User: What surface of the phage transcriptional regulator AlpA, from Bifidobacterium, does this nanobody cover?

Target: MSMPTVTPSSDLDAIAAQLDPLNSPQQVFNTTGIPTSTLAFWRSEGRGIPFVKMGRVVRYKKSDVLDFISRNTYTSTAEAKEGNQ

Starting nanobody: EVQLQASGGGFVQPGGSLRLSCAASGSSFIPFIVGWFRQAPGKEREFVSAILTVGGGTSYYADSVKGRFTISRDNSKNTVYLQMNSLRAEDTATYYCAPAFDVGRPPEYDYWGQGTQVTVSS

Structure prediction before any mutation:
């Protein structure tokens, strides 16, 4: 049986320490490895990590990035299939 | 931006071993969580294993590979490894490393990279 979650609370805290309160797409890439082109594609489809617009720029709240990590990390073959939309 | 690249594939007989490597080309970048995935022709990509590259370094395995595969990291090289032992014909696939998130249907070309072929045959 795989673990029920990939990101125990202490590991999530370590990730949180590397994020700002508001993060650029590049900062999200540097943290998660998700390409900025993928982030933009999701924004255009209305999915992925929630974002805010501040004038012409896009920012991601730390809490939304952390929530995405905790909810969308693969933990097993079964969980990976269930997490796919 | 630099994608993670898998390397170290090859041909091996059943029962053999291989070690795959995952790193960003020309960079010391590695995301917080790295996963190995594989895809055989005509099949969907499936999760193999994942490791956290920070904190305690928790590791995860698909049931089909538990006891045979070991994921590890080398922080000094910012590289993640997949040691594959007791290989079987059904392990034949292209192996990819990528951030281990279930992201729906991302653009395939910029999330997964090229992969490395593992072929297990007598």
């Amino acid at each position: 049986m795989s673990m029920p979650t990939v990101t125990p609370s202490s590991d999530l805290d370590a990730i949180a320490a590397q994020l700002d309160p508001l993060n650029s797409p590049q900062q999200v890439f540097n943290t998660t490895g998700i390409p900025t082109s993928t982030l933009a594609f999701w924004r255009s489809e209305g999915r992925g990590i929630p974002f805010v617009k501040m004038g012409r720029v896009v920012r991601y709240k730390k809490s939304d990035v952390l929530d995405f990590i905790s909810r969308n990390t693969y933990t097993s073959t079964a969980e990976a299939k269930e997490g796919n939309q | 931006e630099v994608q993670l690249q898998a390397s170290g594939g090859g041909f091996v007989q059943p029962g053999g071993s291989l070690r795959l490597s995952c790193a960003a080309s020309g960079s010391s970048f590695i995301p917080f969580i790295v996963g190995w995935f594989r895809q055989a022709p005509g099949k969907e990509r499936e999760f193999v294993s994942a490791i956290l590259t920070v904190g305690g370094g928790t590791s995860y395995y698909a049931d089909s590979v538990k006891g045979r595969f070991t994921i590890s990291r080398d922080n000094s090289k910012n590289t993640v490894y997949l040691q594959m032992n007791s290989l079987r014909a059904e392990d034949t696939a292209t192996y990819y490393c990528a951030p281990a998130f279930d992201v729906g249907r991302p653009p395939e070309y910029d999330y997964w990279g090229q992969g490395t072929q593992v072929t297990v045959s007598s």

Reply: It covers several helices and adjoining loops, including target D11 and I15, the stretch from F29 to S37, and the region from F68 to T75. Numbering is sequential along each chain, with no antibody scheme. All structures and changes in binding are computed, not measured. Each trial is compared with the template, the best design so far.

User: What does P31Q do in the binder's CDR1?

Reply: Predicted affinity is lower. Proline lies against target T32 and G33, whereas the glutamine variant has no reliable placement. The rigid ring may help shape the loop, so the template keeps it.

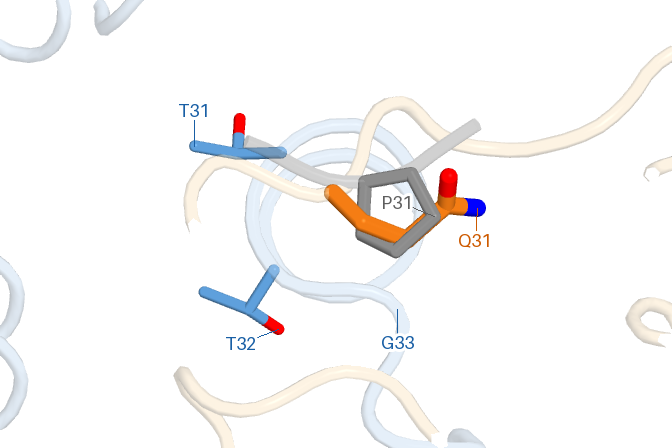
P31Q overlaid near target T31, T32 and G33, with the old side chain gray, the new one orange and target residues blue. The close-ups each come from a single predicted structure, whose polar contacts are dashed; the text goes by what most predictions agree on, which may be fewer bonds.

User: And D102T/V103M in CDR3?

Reply: The pair lowers predicted affinity and is dropped. Binder D102 shares a backbone hydrogen bond with target N72 and touches Y74, while V103 meets target W42 and F68. The variant's position is uncertain, and either replacement could be responsible.

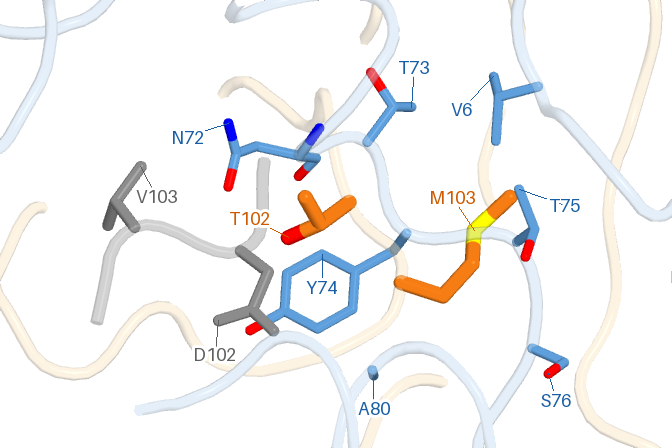
D102T/V103M overlaid near target N72, T73 and Y74.

User: What about F32I/G56S, in CDR1 and CDR2?

Reply: Predicted affinity is higher, making this the template. Isoleucine keeps phenylalanine's contacts with target I15 and T31, including the backbone hydrogen bond to T31, and also reaches I69. Glycine had no steady partner, but serine hydrogen-bonds to target D11 through both backbone and side chain.

The binder also shifts: its V54 meets target I15, while its F47 and A100 lose hold of target Y74. A snug aliphatic group and a donor beside a carboxylate both make chemical sense, but their effects cannot be separated.

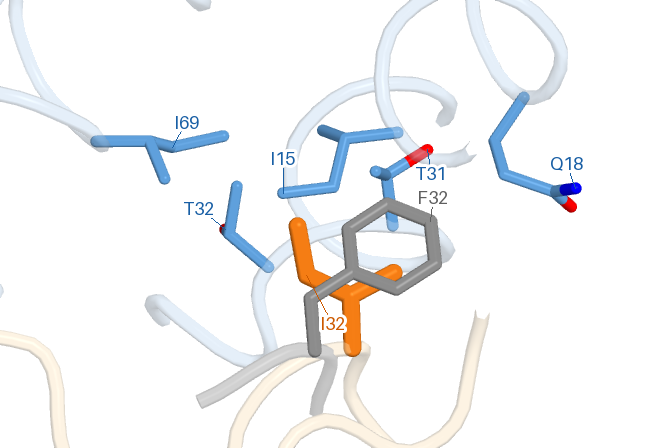
F32I among target I15, Q18, T31, T32 and I69.

User: How does I32L compare?

Reply: It gives much lower predicted affinity, and isoleucine stays. Binder I32 fits against target I15, T31 and I69, but with leucine no dependable complex emerges. Since these side chains are isomers, the position of the branch probably matters.

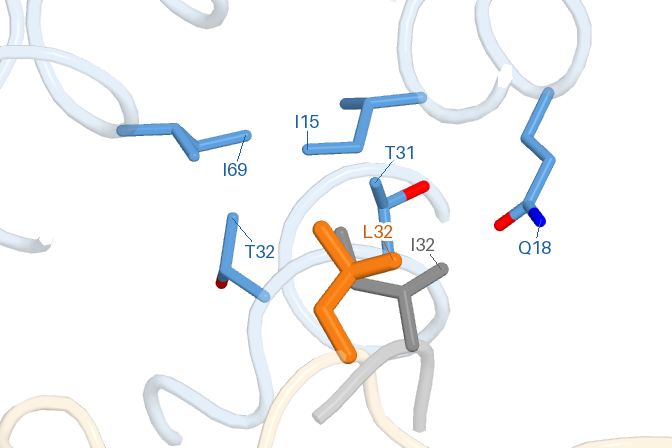
I32L beside target I15, T31 and I69.

User: What happens with P31T?

Reply: Predicted affinity falls sharply, so the template stands. Proline rests on target G33 here, and the threonine variant cannot be placed with confidence. Threonine is compact but lacks the ring, again suggesting a role for backbone restraint.

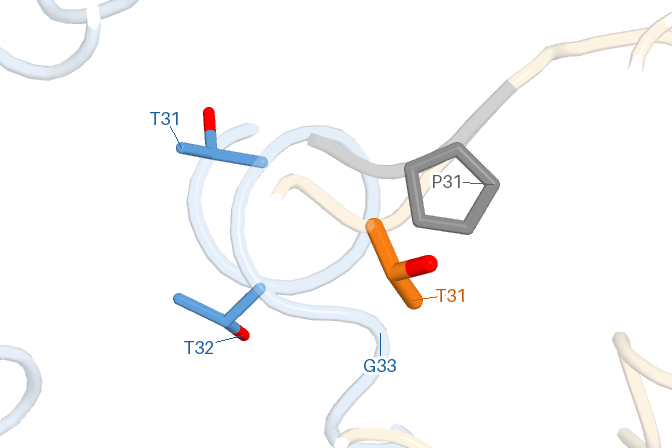
P31T next to target T31, T32 and G33.

User: And F101D/Y111R in CDR3?

Reply: This trial is far lower in predicted affinity and is discarded. Binder F101 contacts target T32, I34 and I69, and Y111 covers target P35. The new arrangement is unresolved. Putting charges against these largely nonpolar surfaces is plausibly costly, though neither replacement is tested alone.

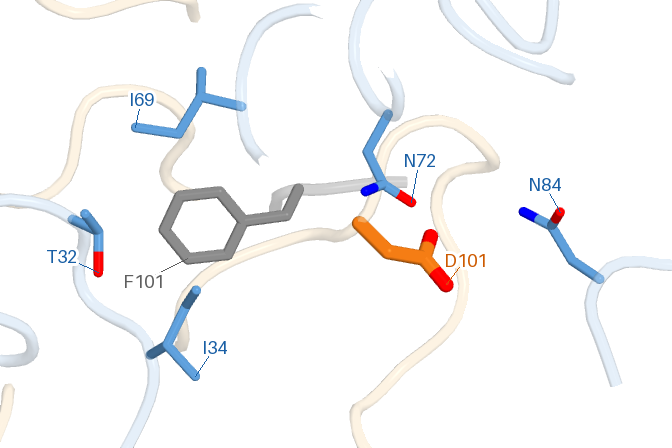
F101D near target T32, I34 and I69.

User: What does L52Y do in CDR2?

Reply: Predicted affinity is much lower, and leucine remains. It sits against target D11, while the tyrosine variant finds no clear binding position. The larger ring may not fit beside that helix.

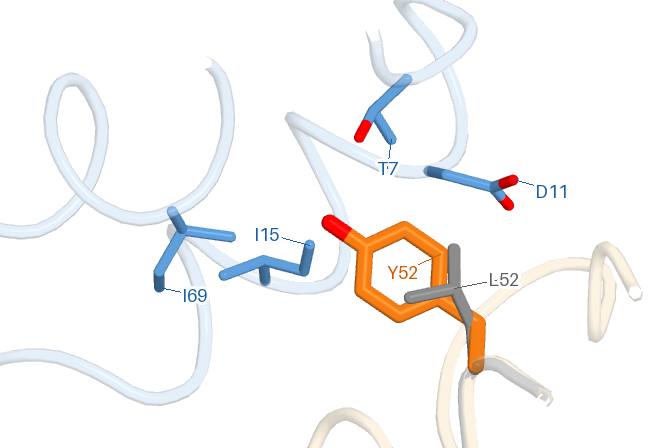
L52Y overlaid near target D11, I15 and I69.

User: How about I32V/R105E/Y111M?

Reply: Together they lower predicted affinity and are not kept. Valine shortens the side chain facing target I15, T31 and I69, and methionine removes the ring over target P35. The charge reversal affects binder R105 in CDR3, which has no steady partner. Without a trustworthy complex, the loss cannot be assigned.

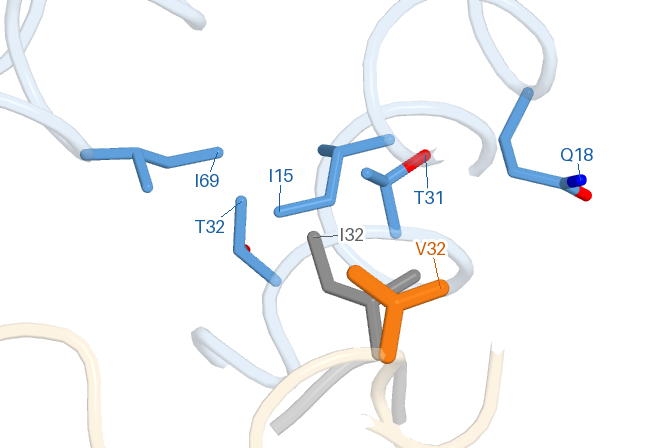
I32V facing target I15, T31 and I69.

User: And S56K?

Reply: Predicted affinity drops steeply, so serine stays. It hydrogen-bonds to target D11, and although lysine might seem a natural partner for aspartate, that variant has no convincing placement. A short side chain may suit this spot better than a long, charged one.

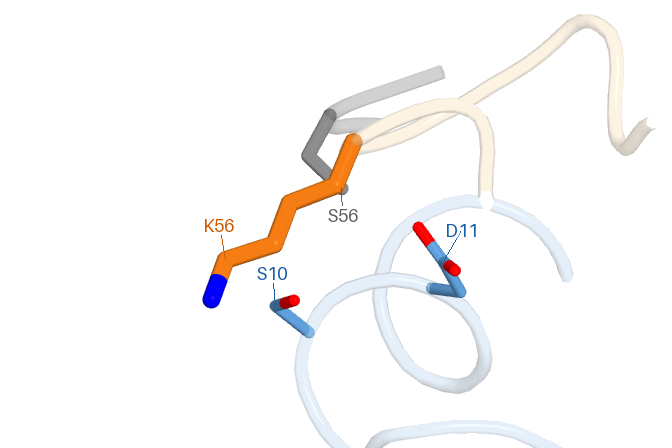
S56K beside target S10 and D11.

User: What comes of I33L/V103I/P107H, across CDR1 and CDR3?

Reply: Predicted affinity is higher, and all three enter the template. Binder I33 only grazed target I69 and T73, whereas leucine settles against T73. At binder position 103, isoleucine meets target W42, where valine had been touching T73. Neither proline nor histidine at 107 makes a steady contact.

The binder shifts, bringing framework F37 and F47 against target Y74 and restoring the backbone hydrogen bond from binder A100 to Y74. Better nonpolar packing may explain the gain, but no single replacement can claim it.

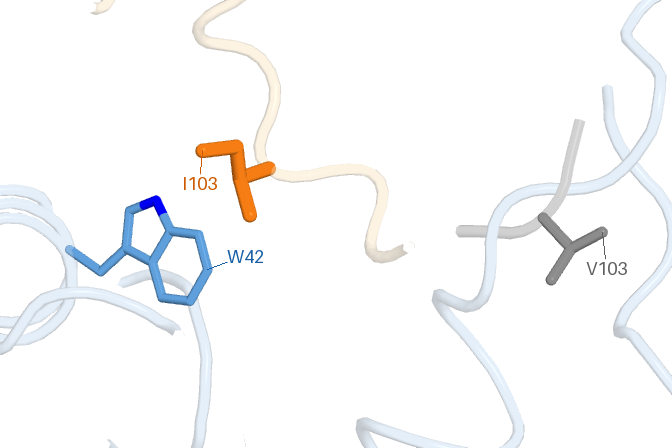
V103I beside target W42, with the earlier binder overlaid on the new arrangement.

User: What about A50Q in CDR2?

Reply: It raises predicted affinity and is carried forward. Alanine makes no lasting contact, but glutamine reaches far enough to hydrogen-bond with target T75 and the backbone of Y74. Its amide suits these polar groups, apparently outweighing the loss of binder A100's bond to Y74.

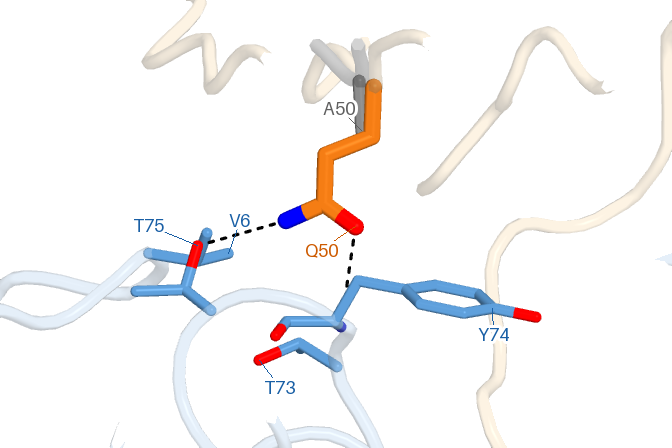
A50Q near target T73, Y74 and T75.

User: How does P31D fare?

Reply: Predicted affinity is far lower, leaving the template unchanged. Proline's contacts with target T32 and G33 give way to an uncertain arrangement. Aspartate adds charge, but neutral replacements lose too, so the missing ring is the likelier common cause.

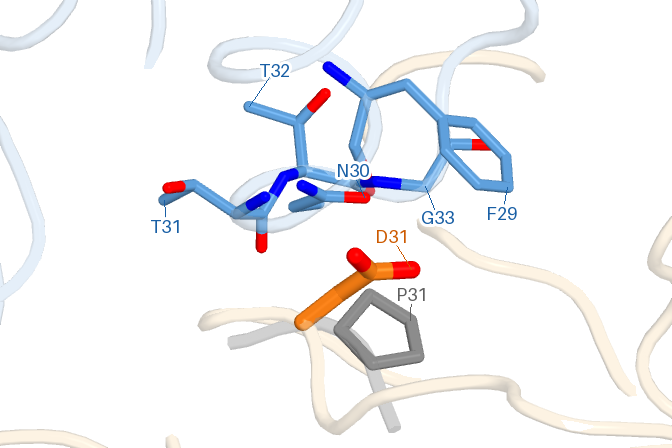
P31D overlaid along target F29 to G33.

User: And P99V in CDR3?

Reply: Here predicted affinity is much lower, and proline is retained. It also lies against target T32 and G33, and the valine variant cannot be positioned reliably. Valine is similarly small and nonpolar, which points to proline's shape or stiffness.

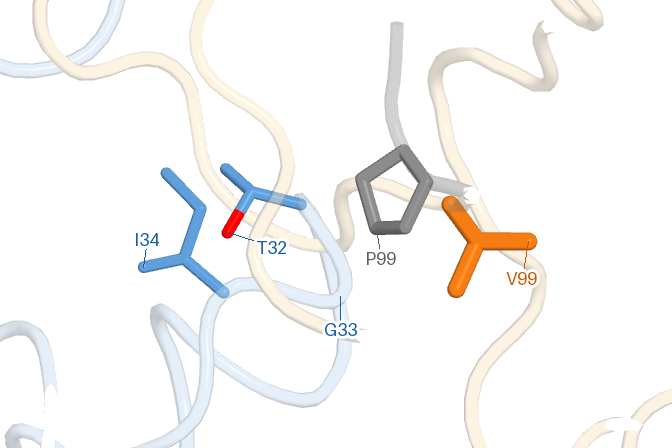
P99V overlaid near target T32, G33 and I34.

User: What does F101I do?

Reply: Predicted affinity is higher, so this becomes the template. Phenylalanine touches target T32, I34, F68 and I69, while isoleucine keeps only T32 and F68. Elsewhere, binder I103 picks up target I34 and binder I32 gains target Q18, although binder P31 leaves target G33. The smaller nonpolar side chain may let its neighbours settle more closely.

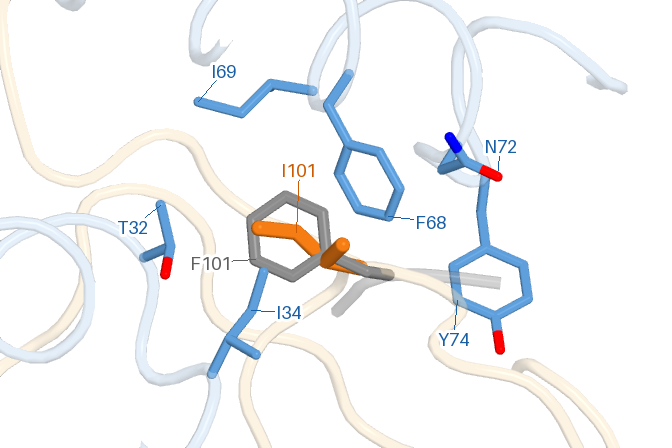
F101I among target T32, I34, F68 and I69.

User: What about P31E/L33R/G57K?

Reply: The combination has far lower predicted affinity and is set aside. Charges replace binder P31 against target T32, L33 against target T73, and G57, a CDR2 residue with no steady partner. No credible complex results. Losing the proline could be enough, but this trial cannot show that.

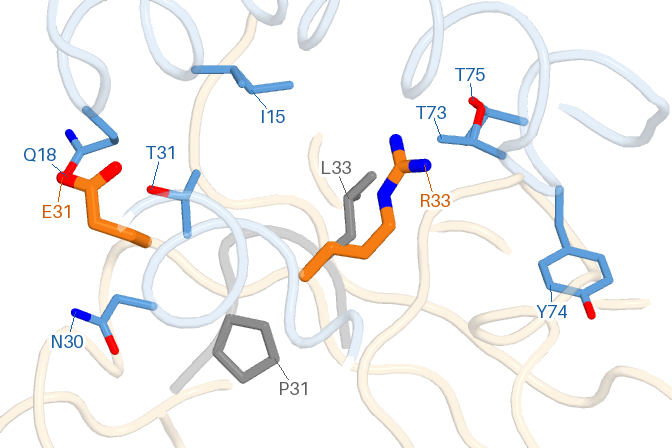
P31E/L33R overlaid near target N30, T31 and T73.

User: And I32Q?

Reply: Predicted affinity is much lower, so isoleucine stays. Glutamine preserves the contacts with target Q18 and T31, including the backbone hydrogen bond, but loses I15. Binder L33 takes up I15 instead, and binder Y60 gains a hydrogen bond to target D11, evidently without compensating. Together with the leucine result, this suggests a need for both nonpolar character and a particular shape.

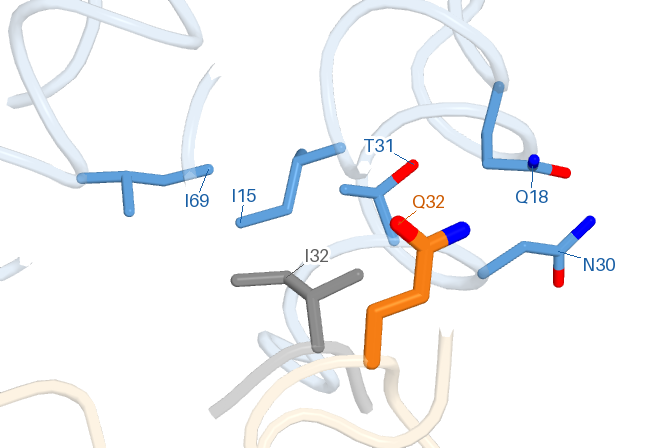
I32Q near target I15, Q18 and T31.

User: How does L52I turn out?

Reply: It lowers predicted affinity greatly and is not adopted. Both side chains touch target D11 and I15, so the local contacts do not explain the loss. The binder does shift, with its E1 losing packing against target F29 and T36 while its Y60 gains a hydrogen bond to target D11. Branching nearer the backbone may disturb the overall fit.

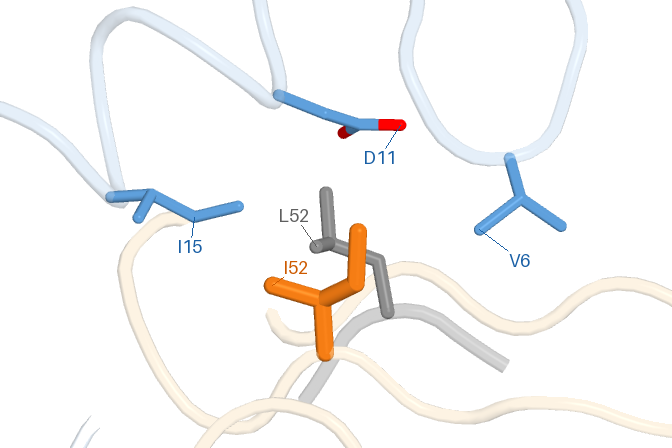
L52I beside target D11 and I15.

User: What happens with A100V/D102S in CDR3?

Reply: Predicted affinity is far lower, and the template holds. Binder A100 only brushes target N72 to Y74, while D102 bonds to the backbone of N72 and rests on Y74. The variant's placement is doubtful. Valine might crowd this stretch, or serine might support the loop less well.

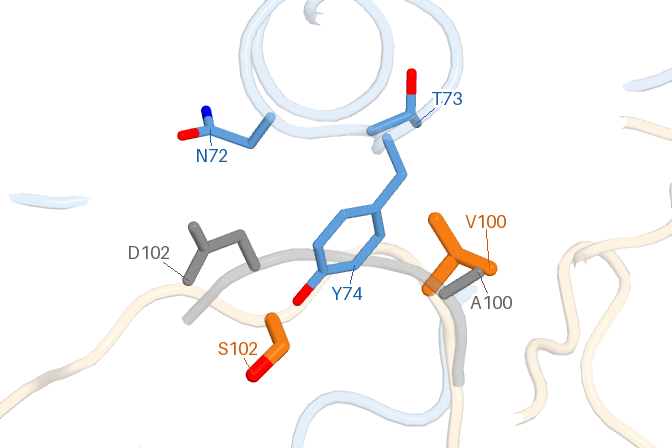
A100V/D102S overlaid near target N72, T73 and Y74.

User: And L33I/L52H/G55A?

Reply: Much lower predicted affinity follows, so none is kept. Binder L33 contacts target T73, L52 contacts target D11 and I15, and G55 in CDR2 skims target A14. The variant has no well-defined position. Histidine is a suspect, given the other losses at 52, but its effect is not isolated.

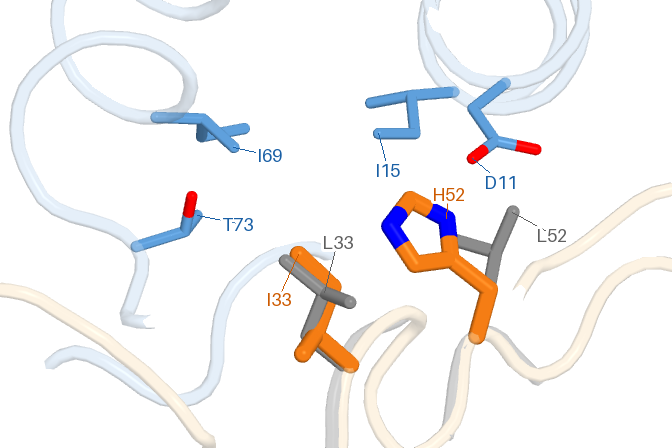
L33I/L52H overlaid near target D11, I15 and T73.

User: Which design is best overall?

Reply: The template carrying F32I/I33L/A50Q/G56S/F101I/V103I/P107H has far higher predicted affinity than the start, with a confidently modelled interface.

Its sequence: EVQLQASGGGFVQPGGSLRLSCAASGSSFIPILVGWFRQAPGKEREFVSQILTVGSGTSYYADSVKGRFTISRDNSKNTVYLQMNSLRAEDTATYYCAPAIDIGRPHEYDYWGQGTQVTVSS

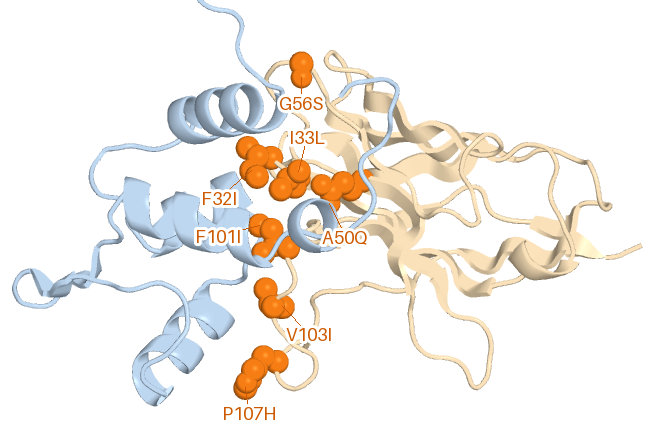
The whole final complex, with the target pale blue, the binder pale orange and side chains that differ from the start as orange spheres.

User: What does this target want from a binder?

Reply: The predictions favor closely fitted aliphatic side chains. Binder I32 meets target I15, Q18 and T31, and L52 meets target D11 and I15. Binder I101 covers target T32 and F68, I103 reaches target I34 and W42, and L33 rests on target T73. Prolines at binder 31 and 99 suit target T32 and G33. Aromatic binder F37 and F47 lie against target Y74, and Y111 against P35, while binder E1 and F29 cover the surface around target F29.

Among polar residues, they favor keeping binder D102, with its backbone bond to target N72, and Q50 beside target T75. Serine is preferred to lysine at binder 56. In the final model, however, Q50 only packs against T75, and binder T58 rather than S56 bonds to target D11, so those earlier hydrogen bonds are uncertain.

They disfavor replacing either proline, putting charges on the nonpolar contacts, and treating leucine and isoleucine as interchangeable at binder positions 32 and 52.